Biochemist: What surface of the target does this binder cover?

Structural biologist: A long, mostly helical face of FliE, the flagellar hook-basal body complex protein from Helicobacter hepaticus. The 68-residue minibinder lays two helices along it, over a mixture of hydrophobic and polar side chains. Nothing here comes from an assay: the structures and all effects on binding are computed.

Biochemist: The target sequence is: MSNKFGVITNDIQPIGTNNKNVENIKNRQDGLDFIKTLKDSIQDVNTEQQTSEKALADIASGQVKDLHQAAIAINRAENSMKVMLEVRNKAINAYKEILRTQI

The starting binder is: VVVVVVARAARTLARIRRTLNDLIDVIDDDDDIGTILTKVTKATDSMVEAMKSAKNAVIDLIRRVSSQ

Predicted complex (target, then binder):
Amino acid sequence: MSNKFGVITNDIQPIGTNNKNVENIKNRQDGLDFIKTLKDSIQDVNTEQQTSEKALADIASGQVKDLHQAAIAINRAENSMKVMLEVRNKAINAYKEILRTQI
Amino acid sequence: VVVVVVARAARTLARIRRTLNDLIDVIDDDDDIGTILTKVTKATDSMVEAMKSAKNAVIDLIRRVSSQ
């Protein structure tokens, strides 16, 4: 009697494999959409930072002698961060609009 | 001097990358959008200052080397 669970817990969302149900998320998803966009932009910056960090470390260890590569790496890191900051600002503005509508 | 400046800049980028990883976790773990945005804003403001400092140090180093 104690073991009738678990069967449905393995329910992959089969009906909803494409059931993101975009038409049902019009109000609450406004906040989630820009947060997801923000997360994606942060992940992109993370990748660029890792690439630039390695490039600078290779120069510092003497494996690369061209300091111009250091400028390239740091500029790439800064540019990717600027993009993420703009996404952050858009997410903040969208959140403020949601708060205004909830009152 | 060159090695020190470039190594310090690389460590600064590594610190920024660690902070970005923490923010990704915040977004995944927290379900309060206001809290997420507050943490992201605070951390990214700190990152901007660190990035600007690292960029200036590298650019200044290149200018000094090139002027010789």

Would the binder's L20I variant be preferred over the starting design?

Structural biologist: No, neither is predicted to bind better. Leu20, in the binder's first helix, rests against target Ile42, Val45 and Asn46. Isoleucine keeps the latter two and exchanges Ile42 for Gln49, apparently an even trade between similar hydrophobic side chains. Leucine stays.

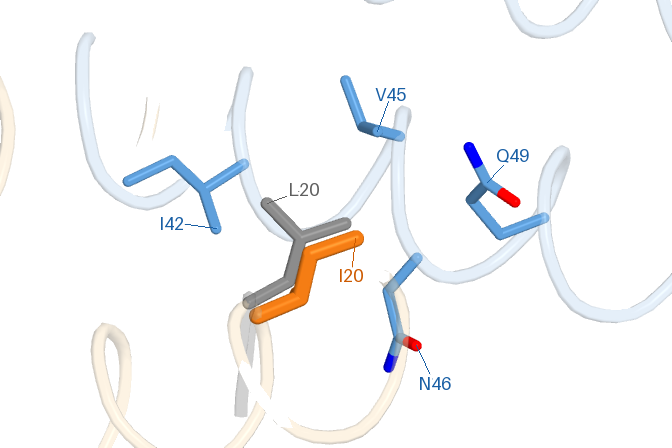
Binder mutation L20I near target Ile42, Val45, Asn46 and Gln49, with the old side chain gray, the new one orange and target residues blue. In every panel, a dashed line is a polar contact in that particular model; some don't hold up in repeat predictions, and the text doesn't count them.

Biochemist: Is the candidate with A7W, G34I and M47D worse at binding than the start?

Structural biologist: Yes, slightly worse in the prediction, so it is dropped. Binder Trp7 only grazes target Ala60, as alanine does. In the second helix, Ile34 gains packing against target Tyr95, but Asp47 nearly loses methionine's contact with target Met81. A charge beside that hydrophobic residue is a plausible cost, though the three mutations aren't separated.

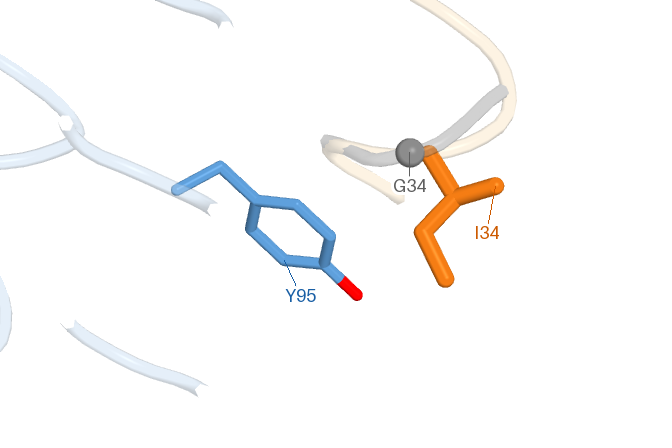
Binder mutation G34I beside target Tyr95.

Biochemist: Does the binder hold the target better with V6F?

Structural biologist: No, predicted binding is about the same, and valine stays. Binder Val6 contacts target Leu56, Ile59 and Ala60. The larger ring gives up Leu56 and reaches target Leu67 and Ala70, which seems to shift the packing without improving it.

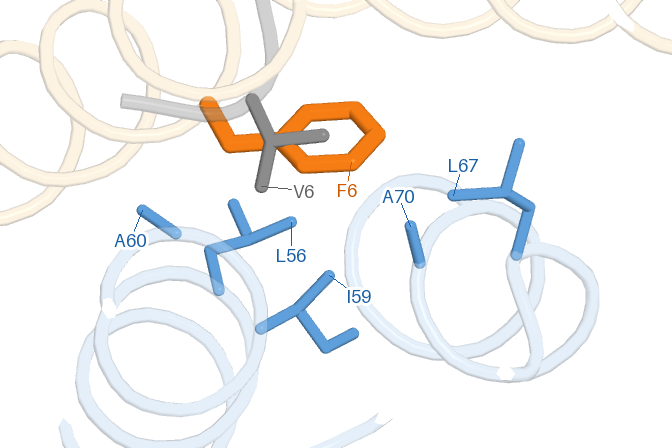
V6F among target Leu56, Ile59, Ala60, Leu67 and Ala70.

Biochemist: Are R17T and T41D together bad news for binding?

Structural biologist: No, the predicted effect is neutral, and neither is kept. Binder Arg17 packs against target Gln50 and forms a salt bridge with Glu53, whereas threonine offers Glu53 a hydrogen bond. Binder Asp41 gains a salt bridge to target Arg88 and contact with Ile92, but binder Asp45 loses its own bridge to Arg88. The gains and losses may cancel.

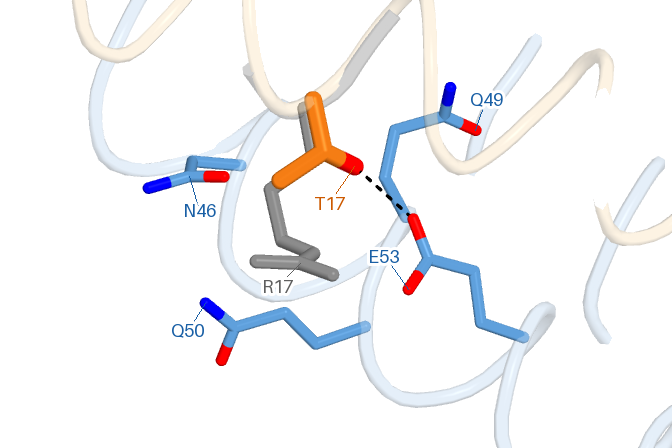
R17T with target Asn46, Gln49, Gln50 and Glu53.

Biochemist: Would a candidate with A9E and G34F be preferred for engaging the target?

Structural biologist: No, it and the start are expected to bind alike, so the start stands. Binder position 9 hardly reaches target Leu56 with either side chain. Binder Phe34 lies against target Tyr95, which glycine only brushes, but neither candidate that fills this space comes out ahead.

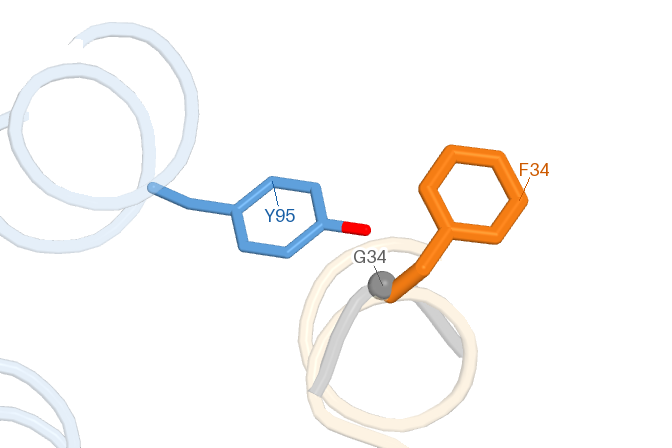
G34F beside target Tyr95.

Biochemist: Is the combination of V3E, V6A and A10L worse at binding?

Structural biologist: No, it is computed to be comparable, and it isn't adopted. Along the binder's first helix, Glu3 meets target Ala60, Ala6 loses target Leu56, and Leu10 covers target Glu53, Leu56 and Ala57, which alanine scarcely reaches. Their individual effects can't be read from the combined result.

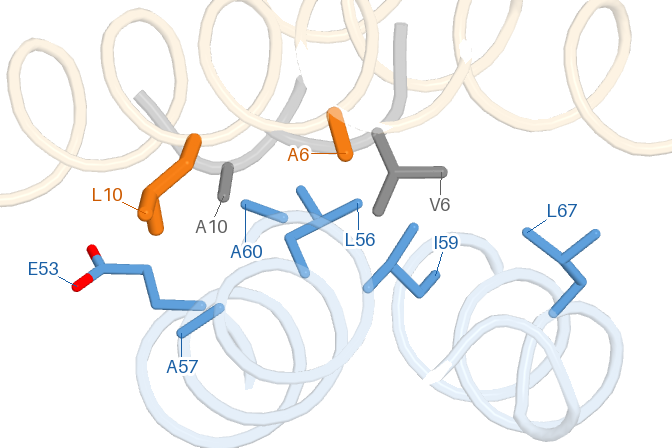
V6A and A10L with target Glu53, Leu56, Ala57, Ile59 and Ala60.

Biochemist: Does V65L make it bind better?

Structural biologist: No, modelled binding is about the same. Val65, near the end of the binder's second helix, sits against target Leu67. Leucine, although longer, makes less contact with it, so extra length doesn't guarantee closer packing. Valine remains.

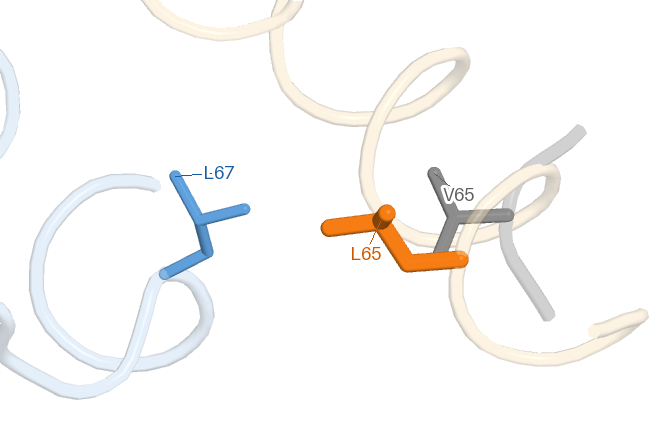
V65L next to target Leu67.

Biochemist: Frankly, is M51Q bad news for binding?

Structural biologist: No, modestly good news: predicted binding rises slightly. Met51, midway along the binder's second helix, contacts target Ile74, Ala77, Glu78 and Met81. Glutamine keeps the last two and adds a hydrogen bond to target Gln49. Its amide probably suits a spot where polar and hydrophobic groups meet. This becomes the best design so far.

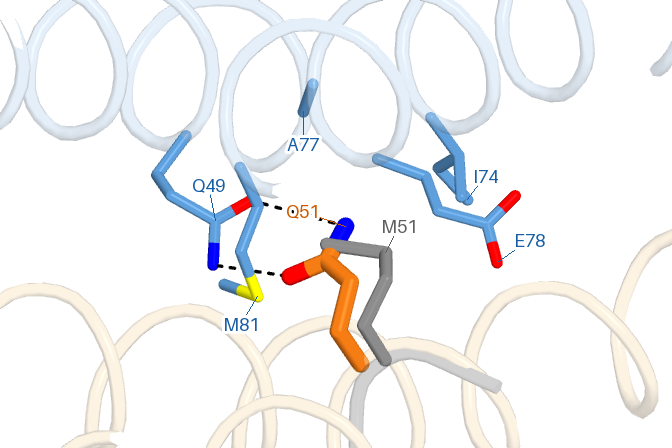
M51Q among target Gln49, Ile74, Ala77, Glu78 and Met81.

Biochemist: Would adding A14Q, I33P and V48M be preferred over that design?

Structural biologist: Yes, it is predicted to bind slightly better, and all three carry forward. Binder Gln14 keeps a backbone hydrogen bond to target Glu53 and adds packing there. Binder Pro33 retains target Ile35 and Tyr95 while losing Gly31. Binder Met48 extends valine's contacts with target Met81 and Leu85 to Glu78 and Lys82. That longer reach may help, but no single mutation can take the credit.

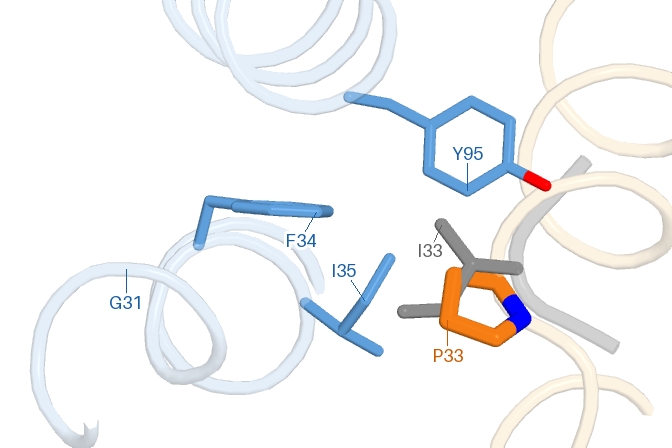
I33P with target Gly31, Phe34, Ile35 and Tyr95.

Biochemist: Is the candidate with I27E and T44V worse than the best design so far?

Structural biologist: Yes, its predicted binding is far worse, and it is discarded. Binder Glu27 still lies against target Lys39, but puts a charge where there was a hydrophobic side chain. Binder Thr44 touches target Met84 and hydrogen-bonds to Arg88; valine, lacking the hydroxyl, loses that bond and contacts target Leu85 instead. Either change, or both, could be responsible.

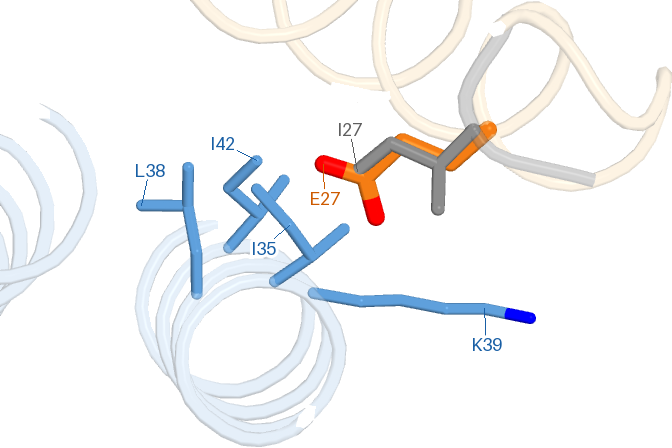
I27E near target Ile35, Leu38, Lys39 and Ile42.

Biochemist: Does it bind better with T41S and S66D?

Structural biologist: Yes, slightly better by prediction, so both are kept. Binder Ser41, like threonine, only skims target Arg88 and Ile92. Binder Asp66 just reaches target His68, where serine has no stable contact. Elsewhere, binder Gln51 gains a hydrogen bond to the backbone of target Ile74. The mutated residues' own contacts don't explain the gain.

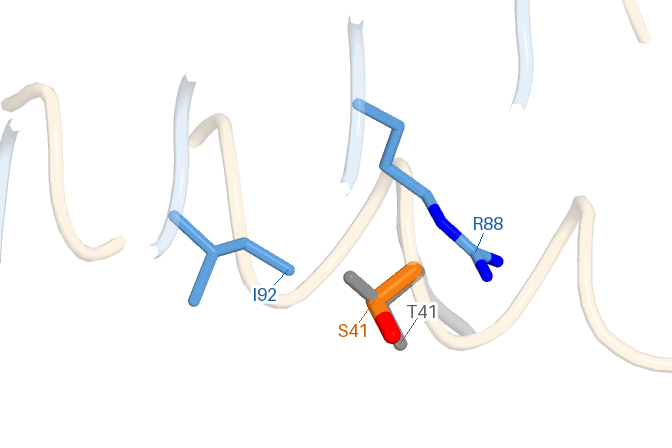
T41S near target Arg88 and Ile92.

Biochemist: Is it bad news to combine A10I, S41T and I62V?

Structural biologist: No, the computed effect is neutral, and none is retained. Binder Ile10 adds target Ala57 to alanine's contact with Leu56. Binder position 41 stays at the margin, and Val62 touches target Leu67 and His68 just as isoleucine does.

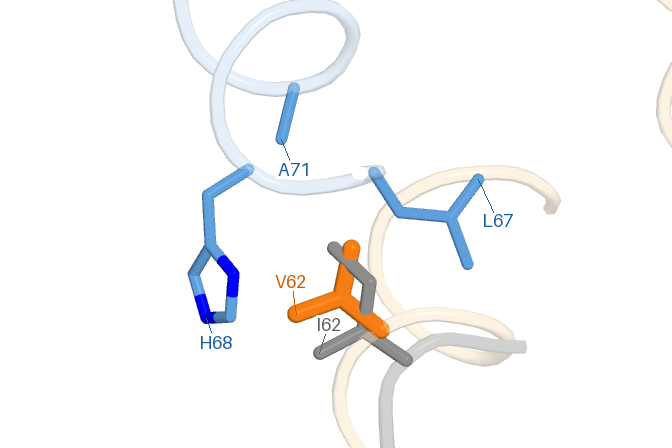
I62V with target Leu67, His68 and Ala71.

Biochemist: Would T44E with M47L be preferred over the best design so far?

Structural biologist: No, neither design has a predicted edge, so nothing changes. Binder Glu44 replaces threonine's hydrogen bond to target Arg88 with a salt bridge, while binder Asp45 loses its bridge there. Binder Leu47 preserves the contact with target Met81. This fits the idea that position 44 needs a polar partner for Arg88 and position 47 a hydrophobic side chain, though neither is tested alone.

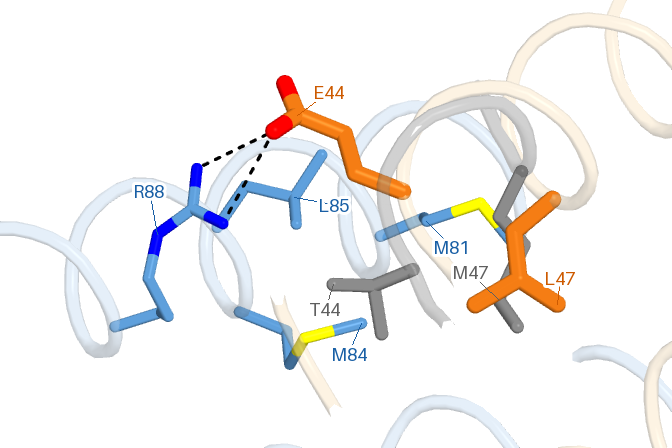
T44E and M47L with target Met81, Met84, Leu85 and Arg88.

Biochemist: Is the L13M variant worse at binding?

Structural biologist: No, the two are comparable in the model. Leu13, in the binder's first helix, contacts target Ser52 in this design, and methionine adds Glu53. One sizeable nonpolar side chain seems able to stand in for another, and leucine stays.

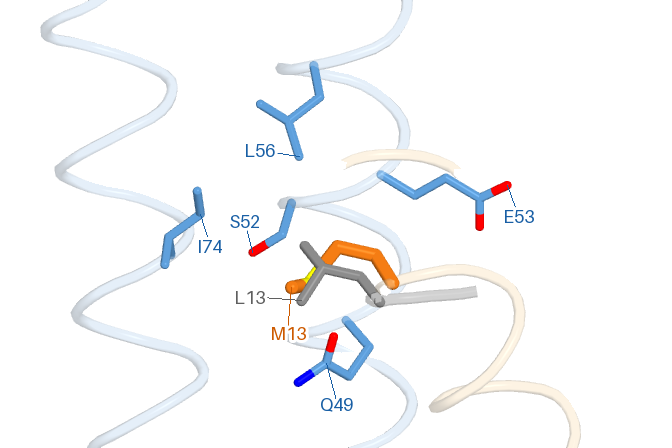
L13M among target Gln49, Ser52, Glu53, Leu56 and Ile74.

Biochemist: Does the binder do better with A10L alone?

Structural biologist: Yes, it is predicted to bind better, and this becomes the best design so far. Binder Ala10 touches only target Leu56, whereas leucine spans Glu53, Leu56 and Ala57. Binder Leu13 also regains target Leu56. Filling that space probably helps, but context matters: the earlier candidates with leucine or isoleucine here, alongside other mutations, show no gain.

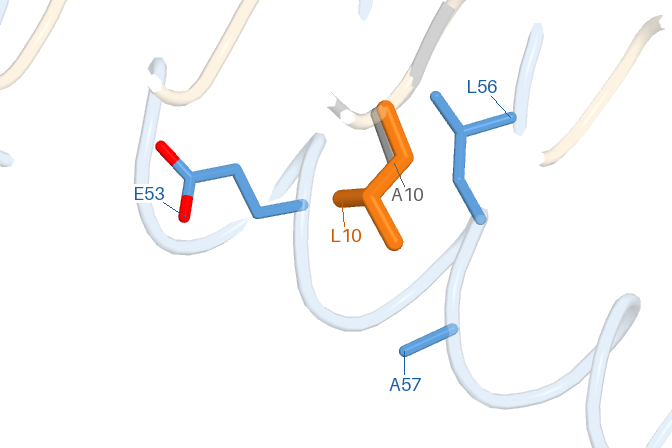
A10L against target Glu53, Leu56 and Ala57.

Biochemist: Plainly, is V3E bad news?

Structural biologist: No, it is neutral for predicted binding, and valine stays. Binder Val3 only brushes target Ala60, and glutamate makes no lasting contact. This end of the helix probably lies too far out for the charge to matter.

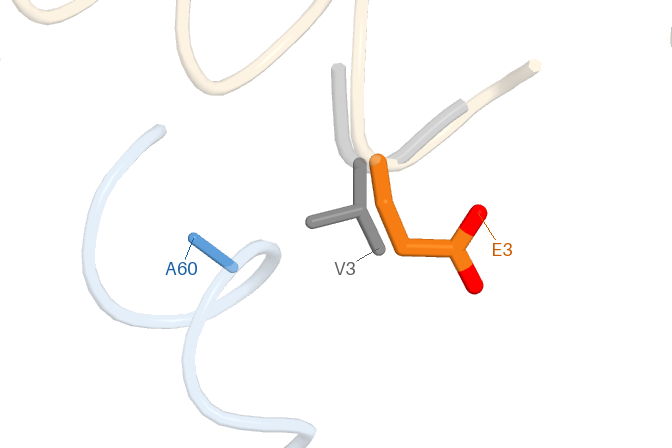
V3E near target Ala60.

Biochemist: Would the L13K variant be preferred for engaging the target?

Structural biologist: No, the best design so far is predicted to bind better, and it stands. Binder Lys13 keeps leucine's contacts with target Ser52, Leu56 and Ile74, and even adds hydrogen bonds to Gln49 and Ser52. Partly burying a charge probably costs more than those bonds repay, which would also explain why uncharged methionine is tolerated.

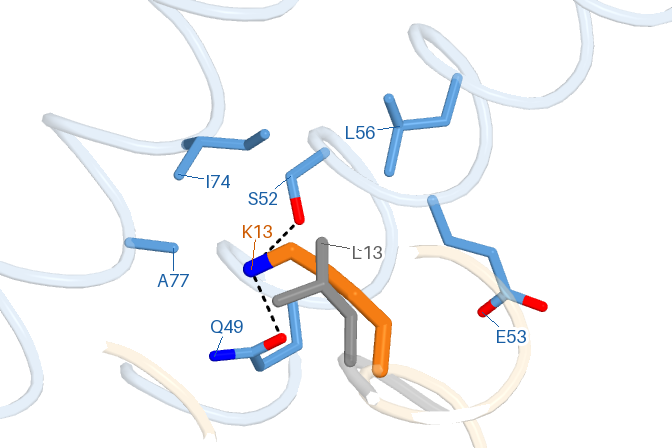
L13K among target Gln49, Ser52, Leu56 and Ile74.

Biochemist: Is the candidate with V6A and L20S worse at binding?

Structural biologist: Yes, it is predicted to be worse, and it is set aside. Binder Ala6 loses target Leu56. Binder Ser20 gives up leucine's packing against target Ile42 and Val45 for a hydrogen bond to Asn46. Both remove hydrophobic surface, and one hydrogen bond may be poor compensation.

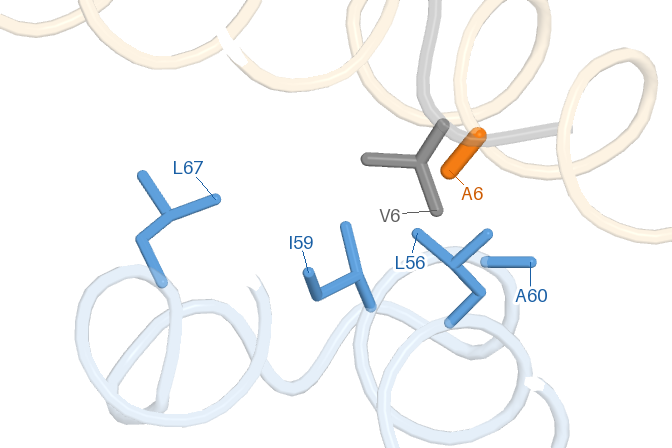
V6A with target Leu56, Ile59, Ala60 and Leu67.

Biochemist: Does it bind better with V6A by itself?

Structural biologist: No, expected binding is about the same, so valine stays. Binder Ala6 again loses target Leu56 while holding Ile59 and Ala60. Since that is tolerated, L20S is the likely source of the pair's loss. Position 20 seems to need hydrophobic bulk, which isoleucine also supplies.

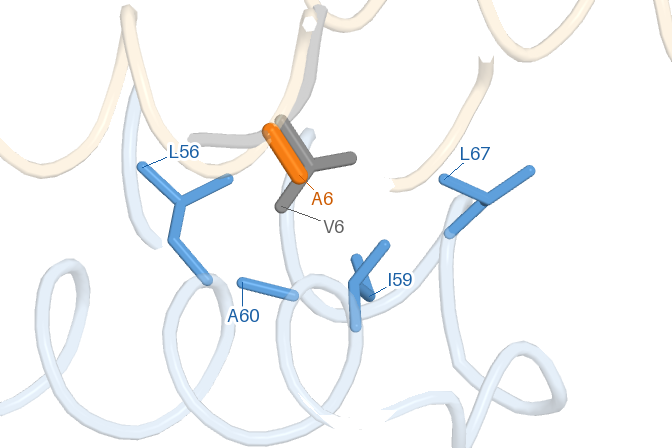
V6A beside target Leu56, Ile59, Ala60 and Leu67.

Biochemist: Which design comes out best overall?

Structural biologist: The one carrying A10L, A14Q, I33P, T41S, V48M, M51Q and S66D. Although most of its steps are slight, it is predicted to bind far better than the start, and its interface is modelled with confidence.

Its sequence is: VVVVVVARALRTLQRIRRTLNDLIDVIDDDDDPGTILTKVSKATDSMMEAQKSAKNAVIDLIRRVDSQ

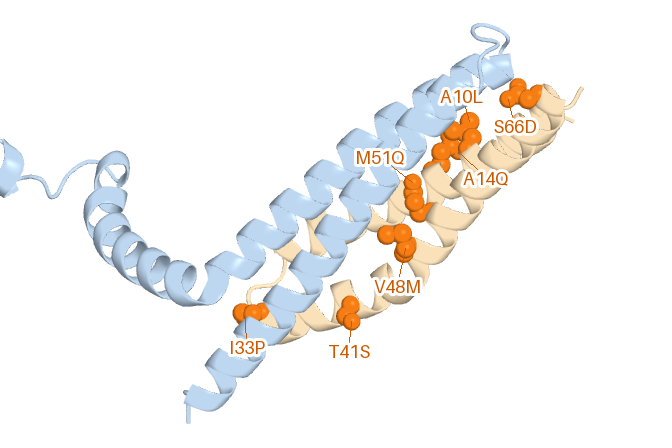
The whole final complex, with the target pale blue, the binder pale orange and side chains that differ from the start as orange spheres.

Biochemist: So what does this target want from a binder?

Structural biologist: On the binder's first helix, the predictions favor substantial nonpolar side chains: Leu10 against target Leu56 and Ala57, leucine or methionine at 13, and leucine or isoleucine at 20 by target Val45. Binder Arg17, Asn21 and Asp28 flank them, pairing with target Glu53, Asn46 and Lys39, though their separate contributions are untested.

On the second helix, binder Pro33 and Leu37 cover target Ile35 and Tyr95, while binder Met47 and Met48 cover target Met81. Glutamine is slightly favored at 51, where it both packs and hydrogen-bonds to target Gln49. Less certainly, position 44 suits a side chain that can bond with target Arg88.

The predictions argue against lysine at binder position 13 and serine at 20, despite the hydrogen bonds they make. I27E with T44V is the combination most to avoid, and aspartate at 47 is suspect. Extra bulk at 6, 34 or 65 brings no predicted gain in these candidates.